The target is an acyl carrier protein from Micromonosporaceae.

Target sequence: MSGQADRRAGTDIMARIHAVFDQRRPVGLDTNFFEAGLSSATLAEILTDLGQLGLTCTLIDLYRYPTVRQLTAATRPDSTPATSSPLPWLASG

Starting sequence of the 90-residue minibinder: SKVRKIIKEFRELGYTVAQTGSPRLIRLASEMFYLADEFERKLDEGGVYDLADARKVAEEVIKKYRKKNPGSENAELVVDALKSLLEEYN

Here is the predicted structure of the unmutated complex.
């Protein structure tokens, strides 16, 4: 039953982040923001809108995680490196 | 020093951008490397090692870079990235 809470939360946040970008310039979940031709002014508006969703993203975060999928993964409350998690025996759950 | 760490981190962002390999992103990364080099040159020229003075140098370098690249989307992206890094360091 490991996917029940993730289903709603994951779908909502990724879709909301995607909409913030997509309404300004059509992008997929794996489209690089800087390849898509988004201007500095547009990215500043996007960062403001992401803040209104409760995300504390900076422009540096967009350079480091330049797709909706990568950014979503990085903005999770627990974005800690996997070194602290015993993944092999937890992955089946 | 914090100042040299900022330049190093800014260049690392440029390397990350360039790793995608597309002509557009390689061009963006090239502008990041250019601004990093100009910033470092002005710091070396002035013997600047503390962050408060480095911020003043960055403002001057950014003004000249913007004047050289009027209306450039890449130039504004590069400038805003450097500013954002400087804001992260106190």
């Amino acid at each position: 039953m490991s996917g029940q809470a993730d289903r709603r939360a994951g779908t909502d946040i990724m879709a909301r982040i995607h909409a913030v970008f997509d309404q300004r310039r059509p992008v997929g979940l794996d489209t690089n923001f800087f390849e898509a031709g988004l201007s500095s002014a547009t990215l500043a508006e996007i960062l403001t809108d992401l803040g209104q969703l409760g995300l504390t993203c900076t422009l540096i975060d967009l350079y480091r995680y330049p797709t909706v999928r990568q950014l979503t993964a990085a903005t999770r409350p627990d974005s800690t490196p996997a070194t602290s998690s015993p993944l092999p025996w937890l992955a089946s759950g | 020093s914090k100042v040299r760490k900022i330049i190093k981190e800014f260049r690392e962002l440029g390397y990350t951008v360039a790793q995608t390999g597309s002509p557009r992103l390689i061009r963006l990364a090239s502008e990041m490397f250019y601004l990093a080099d100009e910033f470092e040159r002005k710091l070396d020229e002035g013997g600047v090692y503390d962050l408060a003075d480095a911020r003043k140098v960055a403002e001057e370098v950014i003004k000249k870079y913007r004047k050289k690249n009027p209306g450039s989307e890449n130039a504004e992206l590069v400038v805003d990235a450097l500013k954002s890094l400087l804001e992260e360091y106190n």

Every structure and binding effect described here was computed, and none was measured.

## Round 1: L28->N

Swapping L28->N in the binder's second helix sent computed binding far below that of the starting design, the first baseline. The leucine had rested against the target's F34, and with asparagine the model found no reliable placement for the binder. A small polar amide is probably a poor substitute for a hydrocarbon side chain beside that ring. L28 stayed.

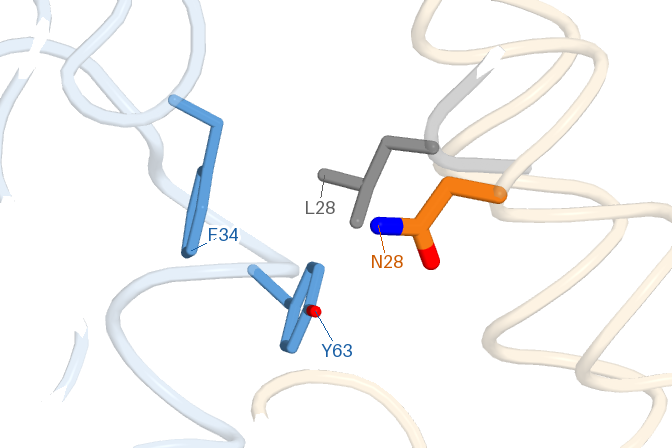
L28->N near target F34 and Y63, with the old side chain in gray, the new one in orange and target residues in blue. Dashes in these pictures mark polar contacts in a single prediction; a bond that most other predictions lack is treated as absent in the text.

## Round 2: L28->M

With L28->M, the modelled interaction got weaker, and the swap was dropped. Methionine still met target F34 and also reached Y63, while binder T20 gained a hydrogen bond to target N32. Those added contacts do not explain the loss. Methionine may have fared better than asparagine because it is hydrophobic, yet worse than leucine because its flexible chain costs more to hold still.

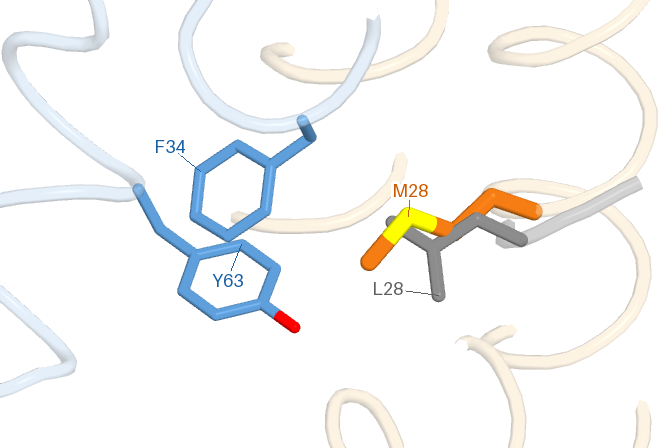
The L28->M swap, shown with F34 and Y63 of the target.

## Round 3: E76->R

E76->R, in the binder's fourth helix, left computed binding about where it was. Glutamate had only grazed target S40, and arginine did the same. The position seems too peripheral for even a charge reversal to matter, and the baseline kept E76.

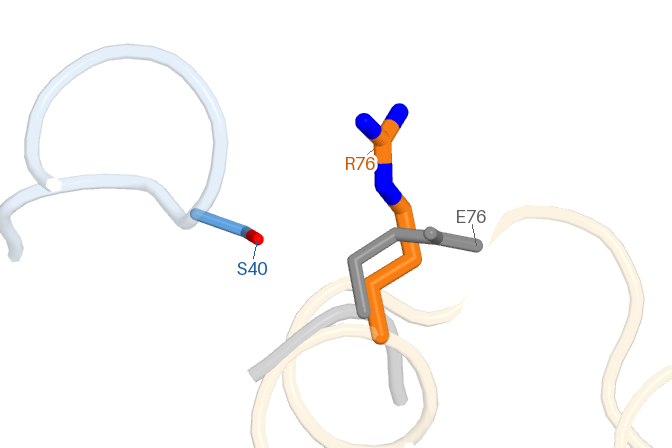
E76->R on the binder, beside target S40.

## Round 4: L25->M

The calculation had no real preference between the baseline and L25->M in helix 2. Methionine lay against target F34 and E35 just as leucine had, although binder E73 lost its contact with target S39. A hydrophobic side chain of similar size could apparently do the same job here. The swap was not carried forward.

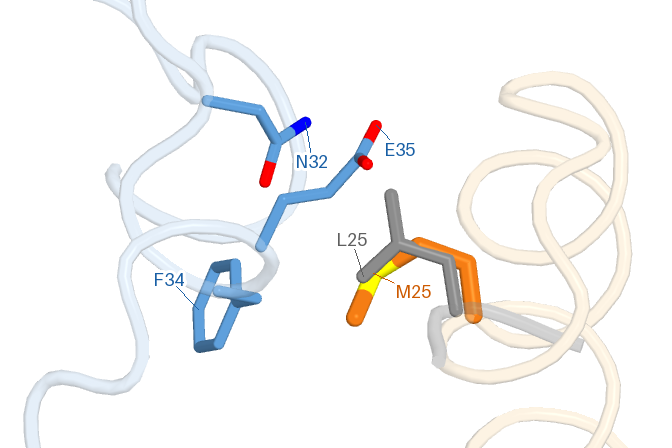
L25->M with the target's N32, F34 and E35.

## Round 5: L77->Q

L77->Q in helix 4 made the design far less likely to bind, by the model. The leucine had nestled against target F34 and S40 while its backbone formed a hydrogen bond with target Y63. The glutamine variant gave no trustworthy complex. Glutamine has the same backbone groups, so the likely problem was its side chain, whose amide is costly to bury without hydrogen-bonding partners. Leucine was retained.

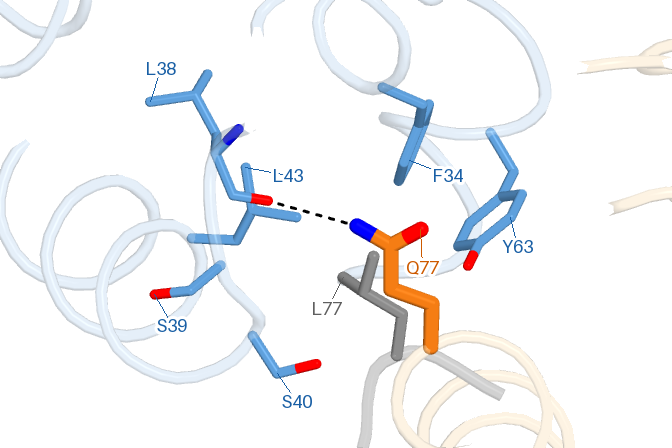
L77->Q among target residues F34, L38, S39, S40, L43 and Y63.

## Round 6: L13->K

In the binder's first helix, L13->K was expected to reduce affinity sharply. L13 had made a hydrophobic contact with target I60, and after the swap the binder could not be placed with confidence. Lysine would bring a positive charge beside that nonpolar side chain and near the target's R64, either of which could be unfavorable. The baseline stood.

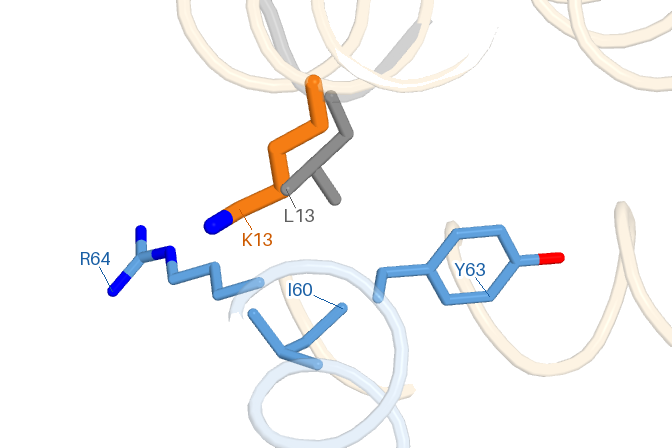
The L13->K variant laid onto the earlier design's pose, with target I60, Y63 and R64.

## Round 7: M32->W

The calculation strongly disfavored M32->W in helix 2, and it was discarded. Tryptophan touched target Y63 as methionine had, but the surrounding interface changed. Binder L28 and L77 both lost contact with target F34, and the hydrogen bond from the L77 backbone to Y63 disappeared. A new hydrogen bond between binder E88 and target T58 did not compensate. The bulky indole probably wedged the central surfaces apart, showing how a swap can keep its own contact while spoiling those of its neighbors.

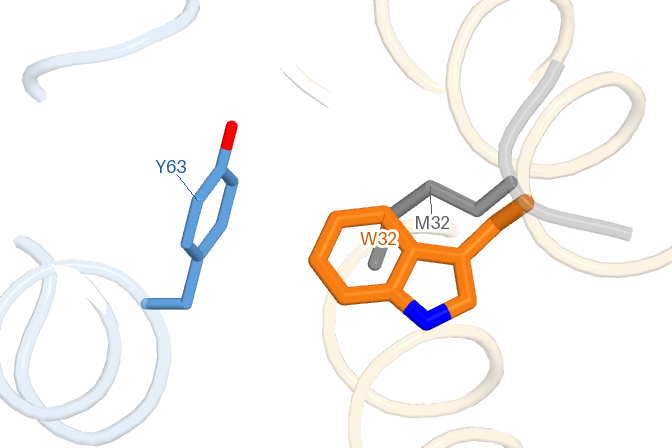
M32->W next to the target's Y63.

## Round 8: R24->Y

Computed binding went down with R24->Y in helix 2. Arginine had lain along target E35 and donated a hydrogen bond to its backbone. Tyrosine touched both E35 and target F34, but the hydrogen bond was gone. That bond, perhaps helped by a positive charge near the acidic E35, seems to have been worth more than the added aromatic contact. R24 remained.

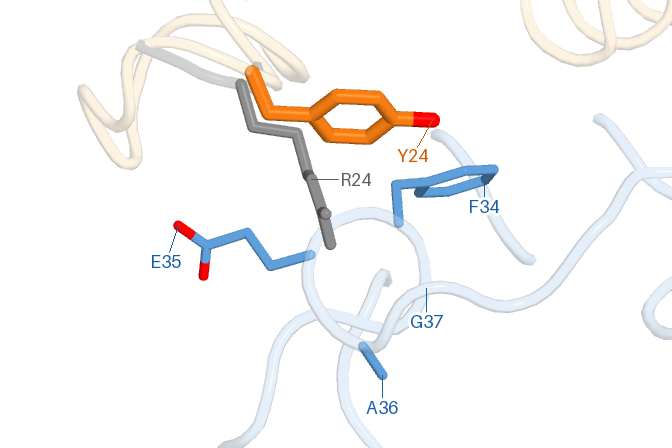
R24->Y alongside target F34, E35, A36 and G37.

## Round 9: D80->P

D80->P in helix 4 weakened the modelled interaction and was set aside. Aspartate had been hydrogen-bonded to target S40, whereas proline only brushed target L59. The contact between binder E73 and target S39 also went. Proline lacks the backbone NH that a helix relies on, so the loss could reflect a distorted helix, the missing bond to S40, or both.

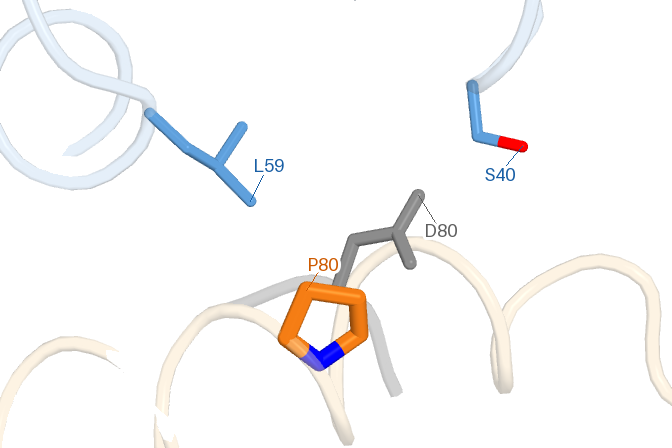
D80->P, drawn with S40 and L59 of the target.

## Round 10: L25->H

After L25->H, computed binding fell steeply. Leucine's contacts with target F34 and E35 gave way to a prediction with no dependable binding arrangement. Since methionine had been tolerated here, the likely trouble was histidine's polarity or the rigid, flat shape of its ring. The baseline kept leucine.

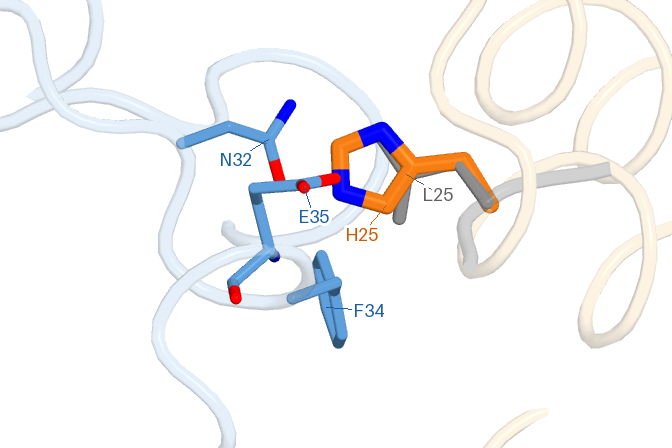
The L25->H variant superimposed on the earlier design's pose, near target N32, F34 and E35.

## Round 11: L77->M

The modelled interaction became much weaker with L77->M, which was rejected. Methionine preserved the contacts with target F34 and S40 and the backbone hydrogen bond to target Y63, and it also reached target S39. The contacts therefore offer no explanation. Taken with the glutamine result, this suggests that hydrophobicity alone was insufficient and that the site depended on leucine's branched shape.

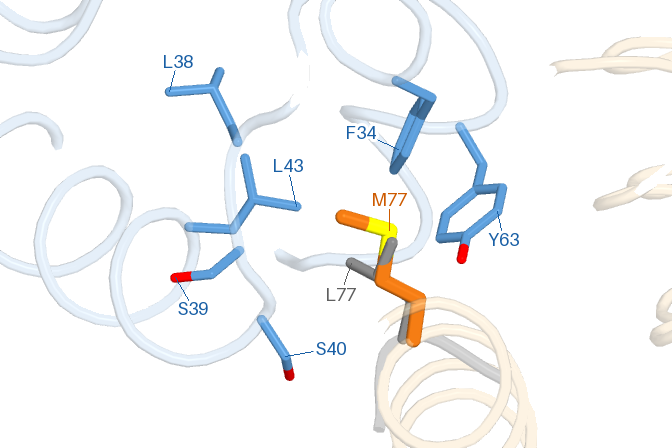
L77->M surrounded by the target's F34, L38, S39, S40, L43 and Y63.

## Round 12: E88->K

With E88->K in helix 4, computed binding went up, and this variant became the baseline. Glutamate had leaned on target I60, while lysine sat close to target R64. Elsewhere, binder L13 gained a contact with R64, and binder E73 lost its contact with target S39.

Lysine and arginine should repel each other, so the local contacts do not account for the gain. The new L13 contact may have helped, but the result is no evidence that pairing like charges is useful.

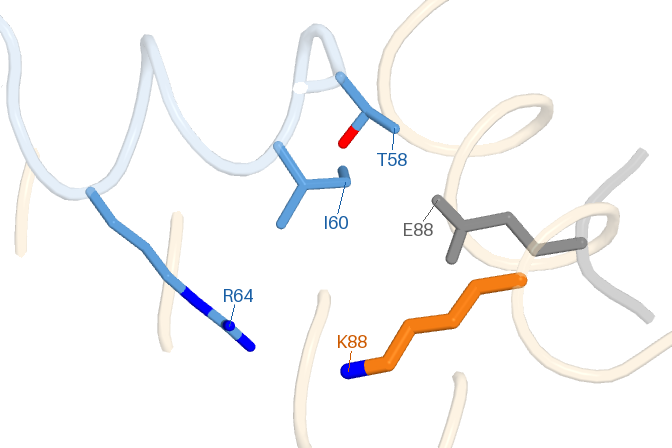
E88->K with target T58, I60 and R64.

## Round 13: A81->L

Added to the baseline carrying K88, A81->L in helix 4 was expected to enhance affinity. Alanine had touched target Y63, and leucine spanned both Y63 and I60. Binder L25 also picked up target N32, while binder L13 gave up its contact with I60. The larger side chain probably filled spare room over this hydrophobic patch, taking over some of the coverage of I60. The new baseline carried both A81->L and E88->K.

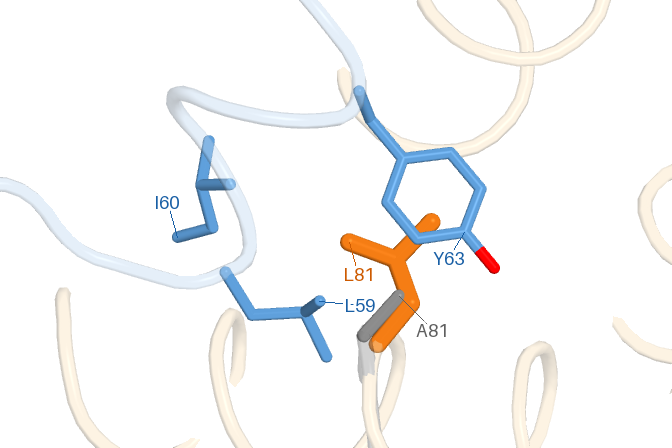
A81->L beside L59, I60 and Y63 of the target.

## Round 14: L77->N

Against the updated baseline, L77->N was heavily disfavored by the calculation. Leucine had still been contacting target F34 and S40, with its backbone bonded to target Y63, and asparagine left the binder's position uncertain. Asparagine branches at the same point as leucine but is polar, so a roughly similar outline was apparently not enough either. The swap was dropped.

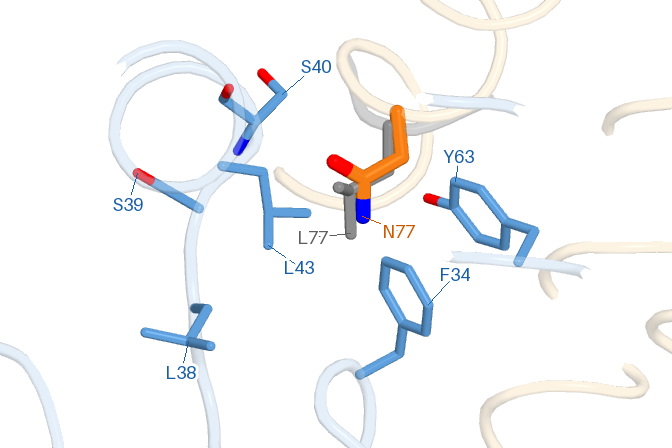
L77->N, shown with target F34, L38, S39, S40, L43 and Y63.

## Round 15: G14->A

G14->A in helix 1 made the design neither more nor less likely to bind, by the model. Neither glycine nor alanine had a lasting contact with the target. Alanine generally stabilizes a helix better than glycine, but any such benefit did not show in predicted binding, and G14 stayed.

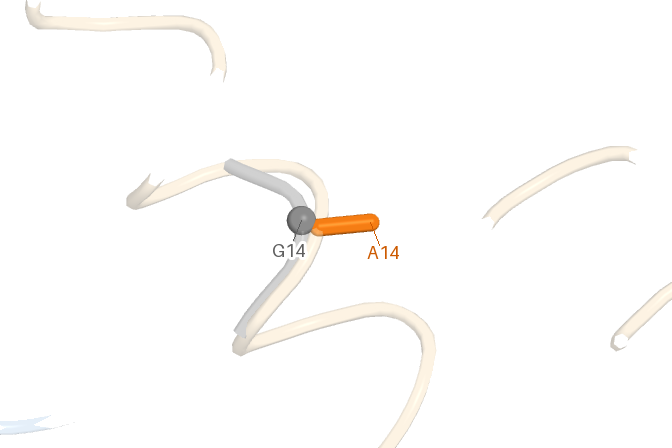
G14->A on the binder, with no target residue close enough to draw.

## Round 16: L77->V

A large drop in computed binding followed L77->V. Where leucine had fitted against target F34 and S40 and made its backbone bond to target Y63, valine yielded no convincing complex. Valine is hydrophobic, but it is shorter, branches right beside the backbone and is less suited to helices. It probably could not fill the space leucine occupied, and the baseline was unchanged.

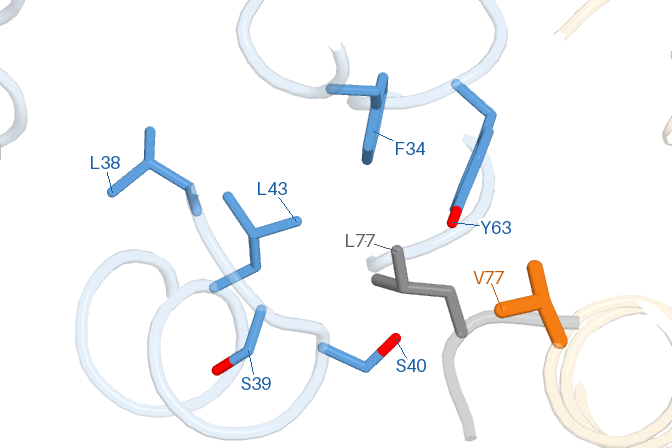
L77->V amid F34, L38, S39, S40, L43 and Y63 of the target.

## Round 17: I7->V

The modelled interaction was essentially unchanged by I7->V in helix 1. Neither residue consistently touched the target, so trimming a carbon here presumably left the binding face as it was. The baseline kept isoleucine.

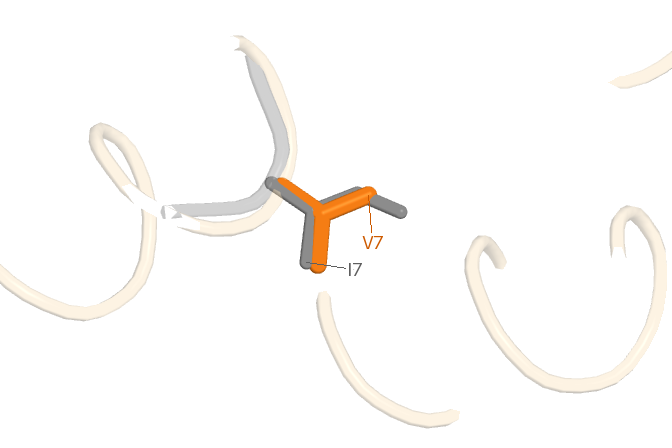
I7->V with the old binder laid onto the new pose and no target residue near enough to show.

## The best design and what the predictions favor

The best design was the one from round 13, carrying A81->L/E88->K. Its computed binding was far stronger than that of the starting design, and its interface was predicted with confidence.

Final sequence: SKVRKIIKEFRELGYTVAQTGSPRLIRLASEMFYLADEFERKLDEGGVYDLADARKVAEEVIKKYRKKNPGSENAELVVDLLKSLLEKYN

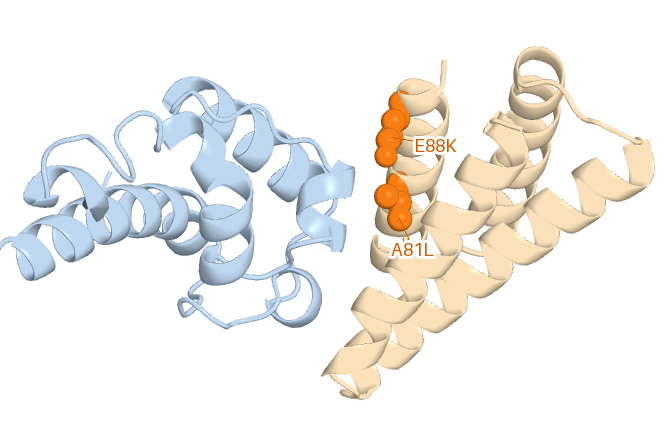
The whole final complex, with the target in pale blue, the binder in pale orange and the A81->L/E88->K side chains as orange spheres.

The predictions favor a binder that covers the target's F34, I60 and Y63 with closely fitting hydrophobic side chains. Binder position 77 called for leucine, which met target F34 and S40 while its backbone bonded to Y63. Glutamine, asparagine, methionine and valine were all strongly disfavored there. Also facing F34, binder position 28 preferred leucine to methionine, while position 25 accepted either. Leucine was better than alanine at binder position 81, where it bridged I60 and Y63. In the final model, binder L13, V17 and M32 also lay against Y63, and binder S84 and L85 against I60.

Around that core, the calculation favors keeping binder R24, bonded to the backbone of target E35, and binder D80, bonded to target S40, though each was compared with just one alternative. The salt bridge from binder E9 to target R64 and the hydrogen bond from binder S22 to target E35 persisted but were never tested. At binder position 88, lysine was favored over glutamate for unclear reasons, and it ended up touching target I60 near R64.

The swaps to avoid, according to the predictions, are polar or charged residues at binder positions 13, 25, 28 and 77, a side chain as bulky as tryptophan at 32, and proline at 80. Those tried at binder positions 7, 14 and 76, which had little or no contact with the target, made no appreciable difference to computed binding.